Side-chain swaps in an antibody Fv modelled against RbfA

The target was the 30S ribosome-binding factor RbfA from Actinomycetota.

Target sequence: MASSRMRRVDEAIREVAADTITKQIKDPRVGFVTVTDVQTTPDLSSARVHVSIFAAPSGPDECLEALNSAHGVVQRELARQLRMKRTPTVEFVIDTTPATAARLEEILEQVDLLDEADPE

Starting Fv, with VH and VL each numbered sequentially: VH: EVQLVESGGGVVQPGRSLRLSCAASGFTFSEYLMHWVRQAPGKGPEWVAVINYDGSIKHSADSVKGRFTISRDNSFNTLYLQMNSLGPEDTAVYYCARGPGVGVPGYEPDPMLFWGQGTLVTVSS VL: QSVLTQPPSVSGAPGQRVTISCTGSSSNIGAGEYVHWYQQLPGRAPKLLIFDNSKRRSGVPDRFSGSKSGTSASLAITGLQTEDEAYYYCQSIDDSLQAFVFGGGTKVTVL

Structure prediction before any mutation:
Amino acid sequence: MASSRMRRVDEAIREVAADTITKQIKDPRVGFVTVTDVQTTPDLSSARVHVSIFAAPSGPDECLEALNSAHGVVQRELARQLRMKRTPTVEFVIDTTPATAARLEEILEQVDLLDEADPE
Amino acid sequence: EVQLVESGGGVVQPGRSLRLSCAASGFTFSEYLMHWVRQAPGKGPEWVAVINYDGSIKHSADSVKGRFTISRDNSFNTLYLQMNSLGPEDTAVYYCARGPGVGVPGYEPDPMLFWGQGTLVTVSS
Amino acid sequence: QSVLTQPPSVSGAPGQRVTISCTGSSSNIGAGEYVHWYQQLPGRAPKLLIFDNSKRRSGVPDRFSGSKSGTSASLAITGLQTEDEAYYYCQSIDDSLQAFVFGGGTKVTVL
């Protein structure tokens, strides 16, 4: 069961993780990566970041290993950007469930607005 | 406004090479995934290739793998497609298309939000 | 042939409802991949209409709606108008091919 606060924490971590993977993780094993879900413990000790991986050069498992080897980069950005009382330890896992996208539909209004505003 | 203008199409003989360009404006080019998509006459679109923000990650369809190379020059806001060993099956209108921007959570590398007007490539003897 | 299967054509009178099916498989739509829909007017490039199964792009009338179930997706057009006469394409990701895949297209004819 996730509180309103924990939903906001998970959304913030998702945004930072997605941006960090895209801009800062340079390991050649990384393909096209989408963050599909974030589950953070209430005490903020850990965050599990679910990813979908497309076109990884050495396959999804090697990409996942690359992401997990770079978790410190993500954790540093979380500490820098979110001013959390405690920065969670980050673990990446491959999203293997088709139904995980249900939460993403709640966020789609925000993404659509970002897309429309970006060229202006 | 977002604009994508393809160029470099034309009539070429089988086995020859051609390089397509796509000039981008109206957005921060370096922040977006870019695609090439082609459409043969009377057919649906066929995805050709995708390239990430700094060009370090590229992927192409099996039908063109080894023959076509996508690249980008963020200094000139330009996307490229180098097409080698062209055959009649490569005849199509070639579109560049803008994919998702950096840091947009929850999206796969699609959808293709904006498309150019296309440039026609005809491979004919 | 096309990885995603669409009927070649559908037709309806003005004001009526038409639907366009997009049939995939367990390696694309059935694996949970999103479906997007594009409209292509004659002589023009495709334009994104519906993304992420059911979300309308800004400026798209609410008479367009998308849905997904199992290995298939559907685009519905209600209140059909003459300007809706176009080709419509579905698109998804195929996990086995590691490719973006399109349907062959459906021509909507307004009678």

The structures and all reported effects on binding came from computation, not experiment.

The first candidate combined VH Tyr32Asn (CDR-H1), VH Ile51Pro (CDR-H2) and VL Phe100Gln (CDR-L3), and it ranked lower than the starting design, which remained the baseline. VL Phe100 had packed against target Phe54, while the VH residues only grazed target Asp118 and Phe32. No reliable pose emerged. Losing an aromatic contact or straining the backbone with proline could each have been responsible.

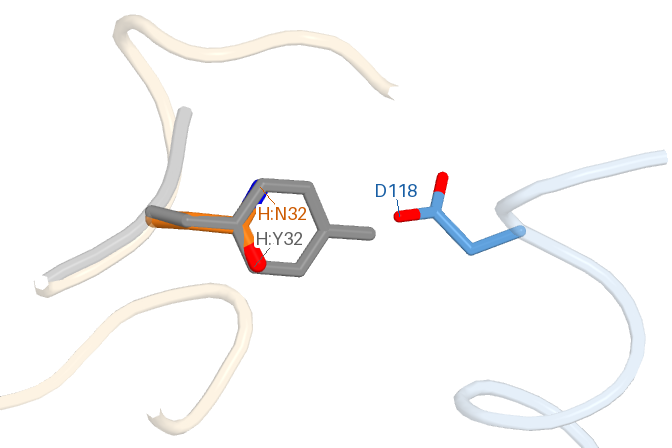
VH Tyr32Asn overlaid on the earlier pose near target Asp118, with the old side chain in gray, the new in orange and the target in blue. Here and below, any dashes link polar atoms that lie close in one sampled model; the text follows the consensus of the predictions, so the two can differ.

With VH Leu33Ile (CDR-H1), Ile57Phe (CDR-H2) and Leu113Phe (CDR-H3), predicted binding was much weaker. VH Leu33 and Ile57 had both rested on target Phe32, Ile57 also met target Gly31, and VH Leu113 lay at the fringe near target Asp115. The complex could not be modelled with confidence. All three replacements were hydrophobic, so altered shape or bulk was a plausible cause.

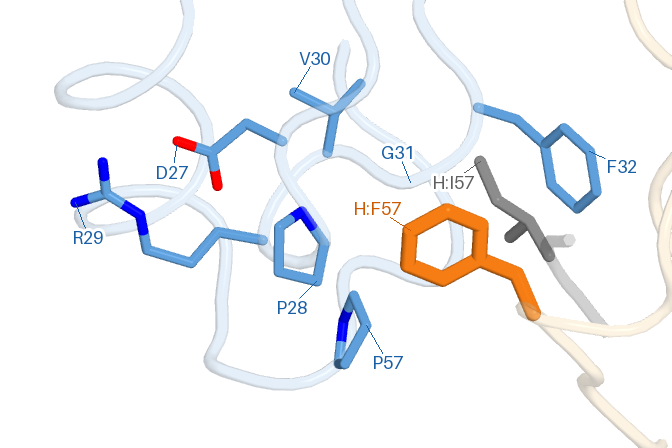
VH Ile57Phe with target residues Asp27 through Phe32 and Pro57.

VL Arg57Tyr, in CDR-L2, was predicted to be neutral and was not kept. The arginine had only brushed target Asp115, and the tyrosine found no consistent partner in a shifted pose. The positive charge apparently contributed little.

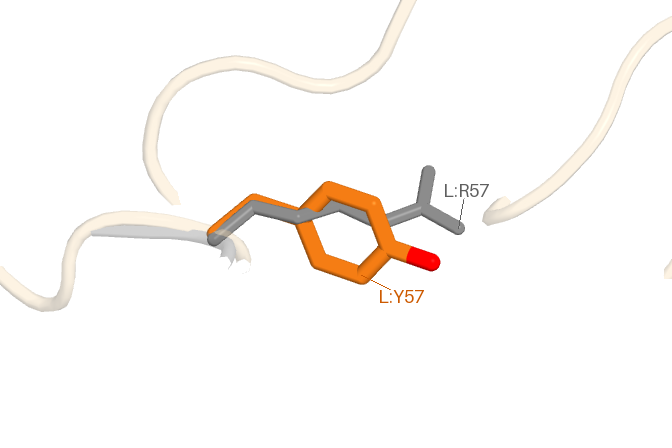
VL Arg57Tyr, with the old binder overlaid on the new pose and no target residue close enough to draw.

Combining VH Ile57Lys, VH Glu108Asp (CDR-H3) and VL Lys55Ile (CDR-L2) left the ranking about the same, and the baseline stood. In a shifted pose, VH Lys57 kept the contacts with target Gly31 and Phe32 and added Val30, probably through its long aliphatic stem. The shorter VH Asp108 lost the hydrogen bond to target Ser52, and VL position 55 no longer met target Leu108. Gains and losses may have cancelled.

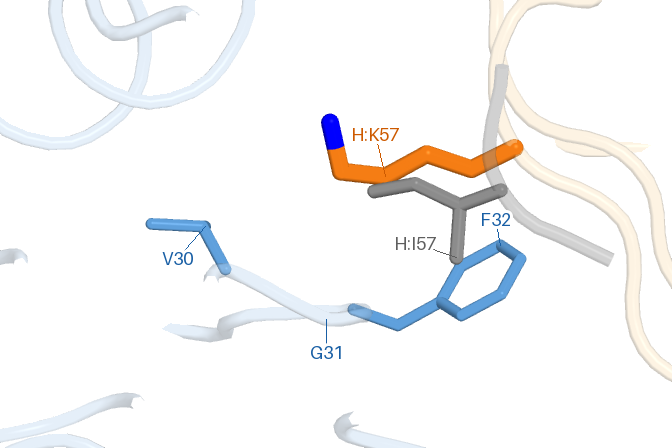
VH Ile57Lys beside target Val30, Gly31 and Phe32.

VH Tyr53His, in CDR-H2, ranked far higher and became the baseline. Both rings packed against target Thr22, but the pose shifted and VH Pro105 in CDR-H3, already on target Arg14, gained contacts with Glu15 and Ala18. The smaller ring may have let the Fv settle more closely against this helix.

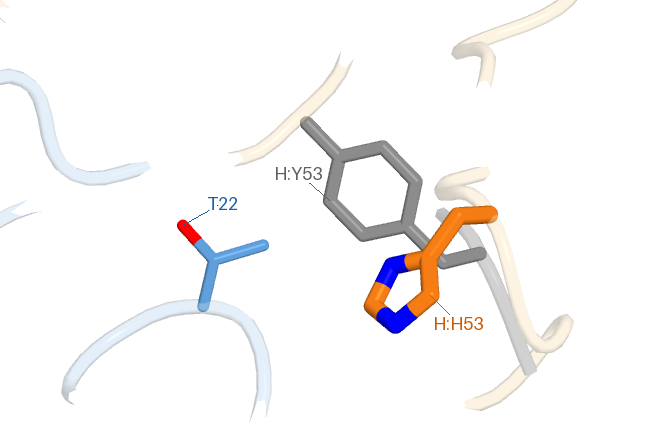
VH Tyr53His next to target Thr22.

The set VH Pro105Val, VL Lys55Ile and VL Gln98Asn (CDR-L3) was expected to hurt considerably. The pose moved, and VH Val105 kept target Arg14 but lost Glu15 and Ala18. It met target Ala102 and took over the backbone hydrogen bond to target Val35 from VH Gly106. VL Asn98 still bonded to the backbone of target Ala55 but left Phe54. New packing, including VL Ile55 on target Leu104, did not compensate. Proline's rigidity may have held the loop in place, although this swap was not tested alone.

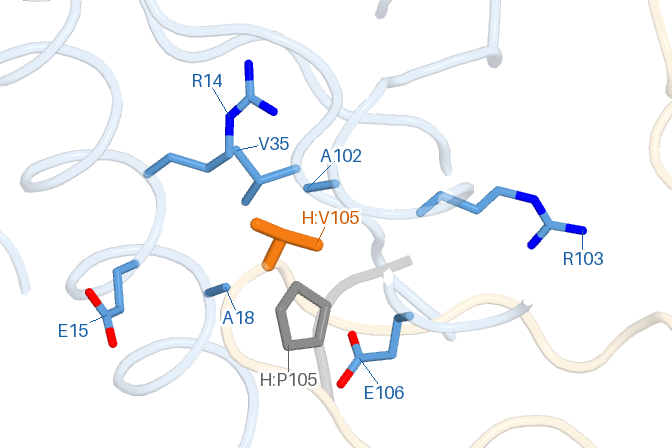
VH Pro105Val among target residues including Arg14, Glu15, Ala18, Val35 and Ala102.

Predicted binding fell sharply with VL Arg56Asn and Ser58Leu in CDR-L2 plus VL Gln98Arg. Neither CDR-L2 position held a steady contact before or after. VL Arg98 exchanged glutamine's contacts with target Phe54 and Ala55 for a hydrogen bond to the backbone of target Ala56, and VH Pro109 came off target Phe32. Poorer coverage of the two phenylalanines was a possible explanation.

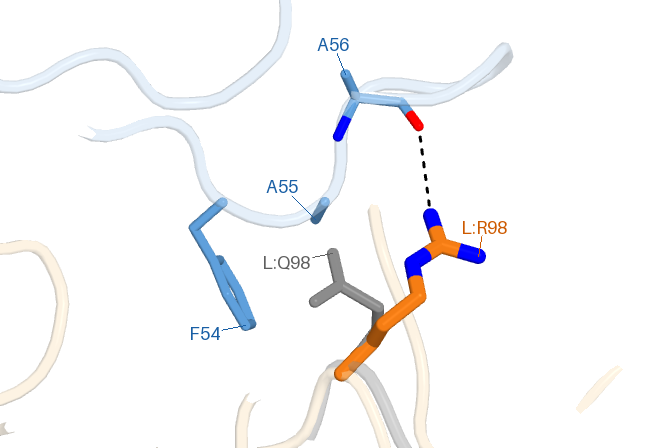
VL Gln98Arg near target Phe54, Ala55 and Ala56.

A candidate carrying VH His53Tyr, VH Tyr107Phe (CDR-H3) and VL Ala31Arg (CDR-L1) ranked far lower. The restored tyrosine kept target Thr22 and added packing and a hydrogen bond at target Lys23, but the pose shifted and VH Pro105 lost target Glu15 and Ala18, reversing its earlier gain. The backbone hydrogen bonds from VH positions 106 and 107 to target Val35 and Thr34 also disappeared. VL position 31 stayed marginal, near target Pro98. The result fitted a preference for histidine at VH position 53, though the other swaps may have contributed.

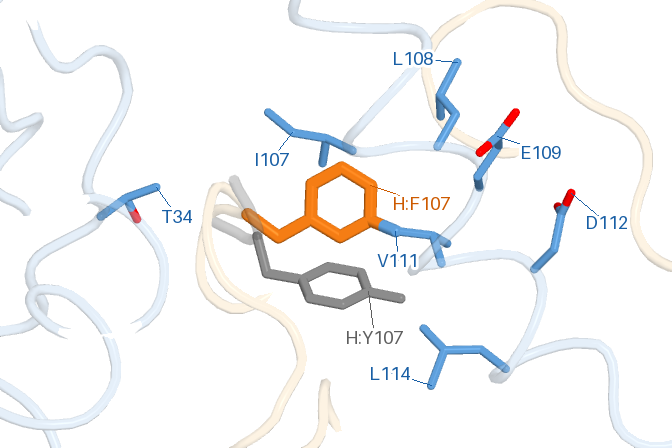
VH Tyr107Phe with target Thr34 and nearby residues including Ile107, Val111 and Leu114.

VH Val102Ala and Val104Arg, both in CDR-H3, together with VL Lys55Ile were predicted to be beneficial, and all three entered the baseline. VH Ala102 largely gave up valine's packing on target Thr22. VH Val104 had only skimmed target Ala18, whereas the long arginine donated a hydrogen bond to the backbone of target Leu113. VL Ile55 packed on target Ile107, where lysine had lacked a steady partner. Target Glu116 also gained a salt bridge from VH Arg98 and packing from VH Phe114. A better hold on the target's C-terminal helix and acidic tail probably explained the gain, but no single swap could be credited.

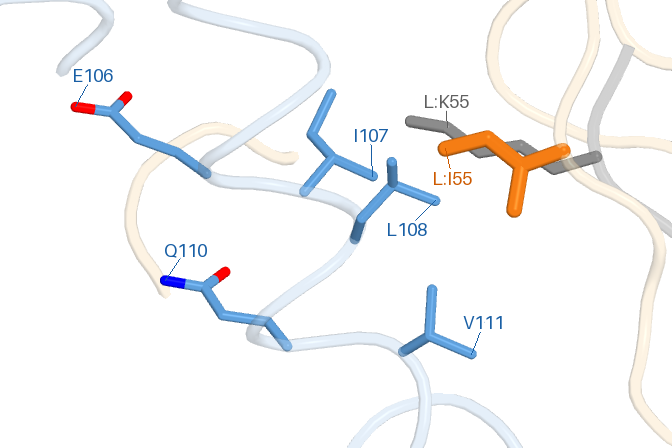
VL Lys55Ile beside target Glu106, Ile107, Leu108, Gln110 and Val111.

On its own, VH Gly103Leu in CDR-H3 was predicted to be strongly deleterious. Glycine had lain lightly against target Ala18, Asp19 and Thr22, and leucine made only glancing contacts with Asp19, Thr22 and Lys23. As the pose shifted, VH Tyr32 and Arg98 lost target Glu116, and VH Tyr107 lost target Gln110. The loop appeared to need glycine's small size or backbone freedom.

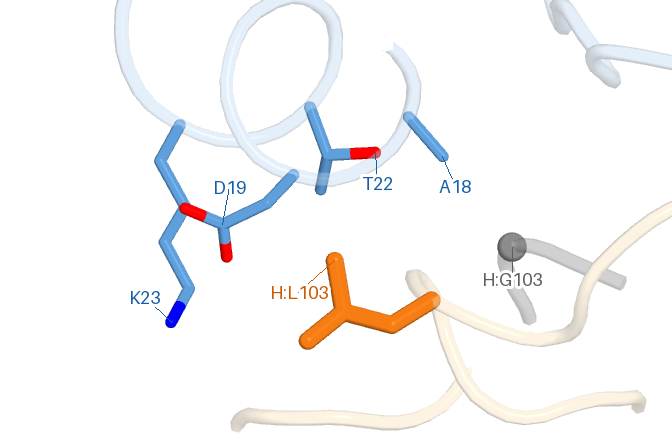
VH Gly103Leu near target Ala18, Asp19, Thr22 and Lys23.

VH Gly103Tyr, VH Pro109Val (CDR-H3) and VL Ala99Arg (CDR-L3) gave much weaker predicted binding. VH Pro109 had bridged target Phe32 and Phe54, and VL Ala99 had sat at the edge of Phe54. No dependable pose was obtained. The result agreed with an intolerance of bulk at VH position 103, but removing the proline could also have mattered.

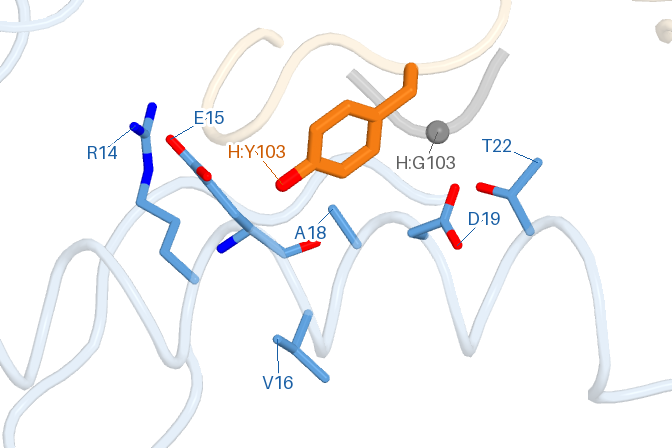
VH Gly103Tyr overlaid on the earlier pose, near target residues including Ala18, Asp19 and Thr22.

The single swap VH Ile51Phe ranked far below the baseline. The isoleucine had made only faint contact with target Phe32, and the variant had no trustworthy pose, so the contacts did not explain the drop. This position usually faces into the VH domain, where a larger ring might have disturbed the support for CDR-H2.

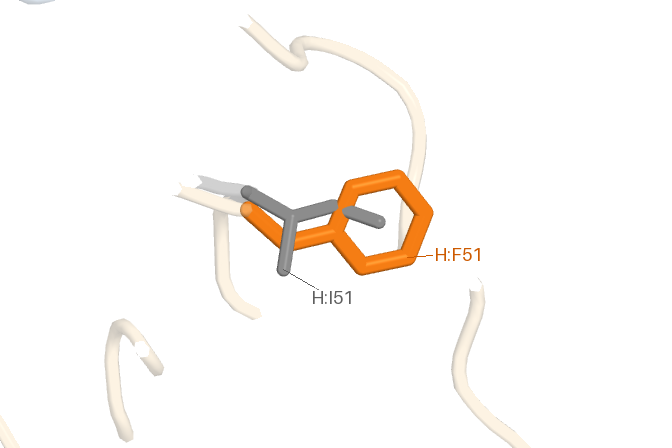
VH Ile51Phe, with no target residue close enough to draw.

VH Ala102Glu, VH Arg104Leu and the framework swap VL Phe51Tyr were together expected to hurt badly. VH Glu102 packed on target Thr22. VH Leu104 met target Gln110, but its side chain could not supply arginine's hydrogen bond to target Leu113. VL position 51 moved from target Leu114 to Ile107, which VL Ile55 no longer contacted. The new packing seemed a poor exchange for the earlier grip on this helix.

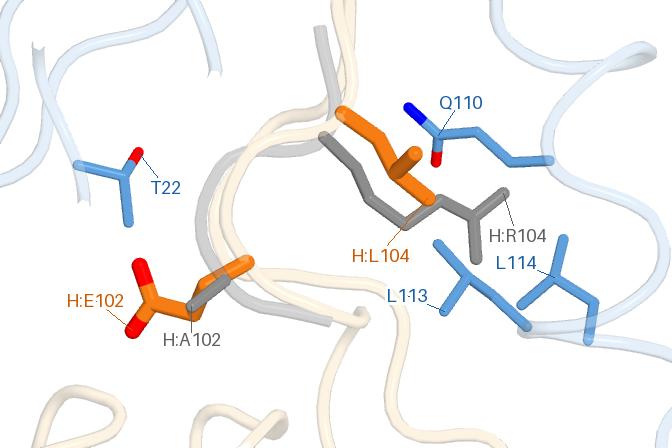
VH Arg104Leu and Ala102Glu with target Thr22, Gln110, Leu113 and Leu114.

Predicted binding was far weaker for VH Phe27Asp (CDR-H1), VL Ile55Thr and VL Ile93Leu (CDR-L3). VL Leu93 preserved the packing on target Phe54, but the smaller, more polar VL Thr55 lost target Ile107. VH Asp27 made no steady contact where phenylalanine had grazed target Glu116. The pose shifted, breaking the links to target Glu116 and Gln110. An added negative charge near the acidic tail and the lost hydrophobic contact were both plausible causes.

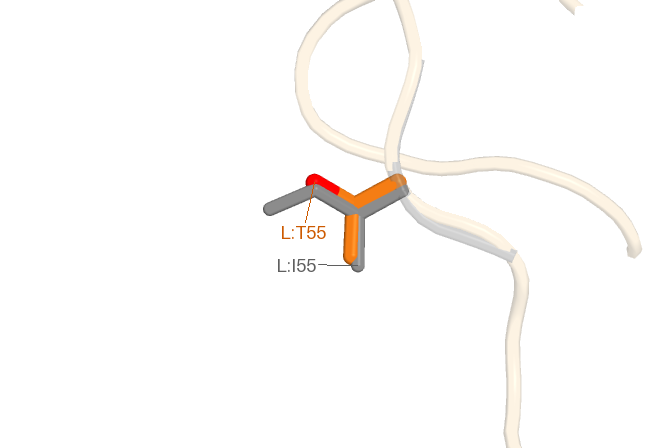
VL Ile55Thr, with the old binder overlaid on the new pose and no target residue close enough to draw.

The combination of VH His59Val (CDR-H2), Gly106Leu and Leu113Phe ranked much lower. VH His59 had packed on target Phe54 and Ala55, VH Gly106 had paired backbone to backbone with target Val35, and VH Leu113 had loosely bordered the tail. Modelling gave no credible pose. A leucine may have obstructed the close approach needed for backbone pairing, but its effect was not isolated.

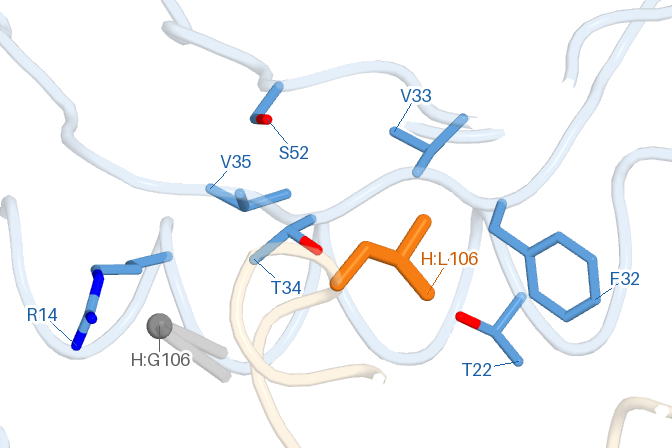
VH Gly106Leu overlaid on the earlier pose, near target residues including Phe32, Thr34, Val35 and Ser52.

VH Arg98Phe (CDR-H3), VL Gly32Lys (CDR-L1) and VL Ser58Ala were predicted to be highly deleterious. VH Phe98 packed on target Leu114 but could not form the salt bridge to target Glu116, which also lost VH Tyr32 and Phe114 as the pose shifted. VL Ala58 lost serine's packing and backbone hydrogen bond at target Asp115. New contacts, including VL Lys32 on target Thr96, apparently did not offset the release of the tail.

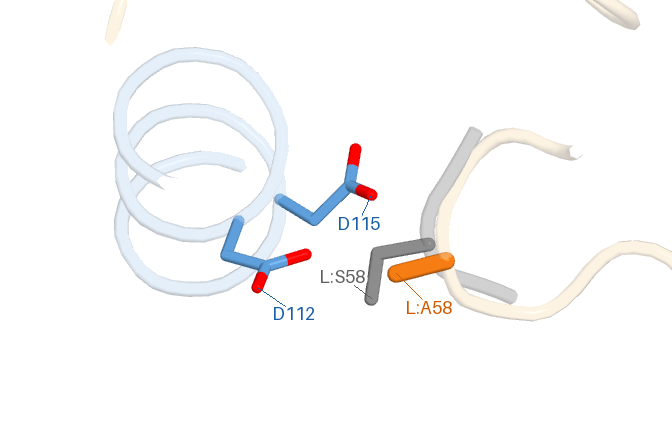
VL Ser58Ala near target Asp112 and Asp115, with the old binder overlaid on the new pose.

The best design carried VH Tyr53His, Val102Ala and Val104Arg with VL Lys55Ile. It ranked far higher than the start, and its predicted interface was of moderate confidence.

Final Fv: VH: EVQLVESGGGVVQPGRSLRLSCAASGFTFSEYLMHWVRQAPGKGPEWVAVINHDGSIKHSADSVKGRFTISRDNSFNTLYLQMNSLGPEDTAVYYCARGPGAGRPGYEPDPMLFWGQGTLVTVSS VL: QSVLTQPPSVSGAPGQRVTISCTGSSSNIGAGEYVHWYQQLPGRAPKLLIFDNSIRRSGVPDRFSGSKSGTSASLAITGLQTEDEAYYYCQSIDDSLQAFVFGGGTKVTVL

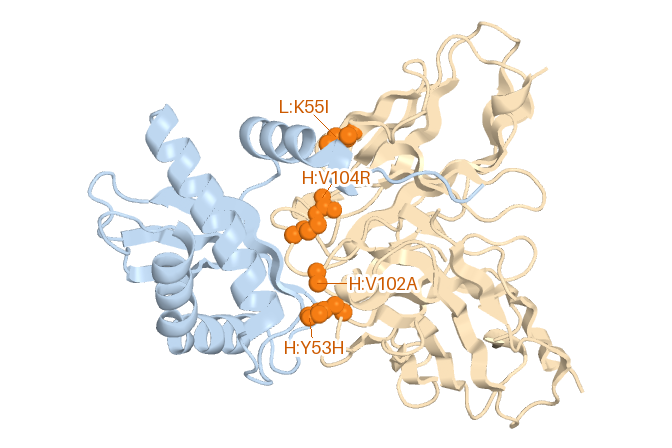
The final complex, with the target in pale blue, the binder in pale orange and the side chains that differ from the start as orange spheres.

Overall, the predictions favored nonpolar and aromatic cover for two target residues: Phe32, met by VH Leu33, Val50, Ile57 and Pro109, and Phe54, met by VH His59 and Pro109 and VL Ile93 and Phe100. They favored the compact VH His53 at target Thr22, the best-supported single gain, with VH Pro105 against the Arg14 to Ala18 stretch and VH Gly106 and Tyr107 bonded through their backbones to target Val35 and Thr34. With less certainty, they favored a hydrophobic VL Ile55 on target Ile107, a long hydrogen-bond donor such as VH Arg104 for the target Leu113 backbone, and the positive VH Arg98 for target Glu116. The clearest changes to avoid were a bulky residue in place of VH Gly103 and phenylalanine at VH position 51. Combinations that replaced the CDR-H3 prolines or released the acidic tail were also disfavored, even when they added packing elsewhere.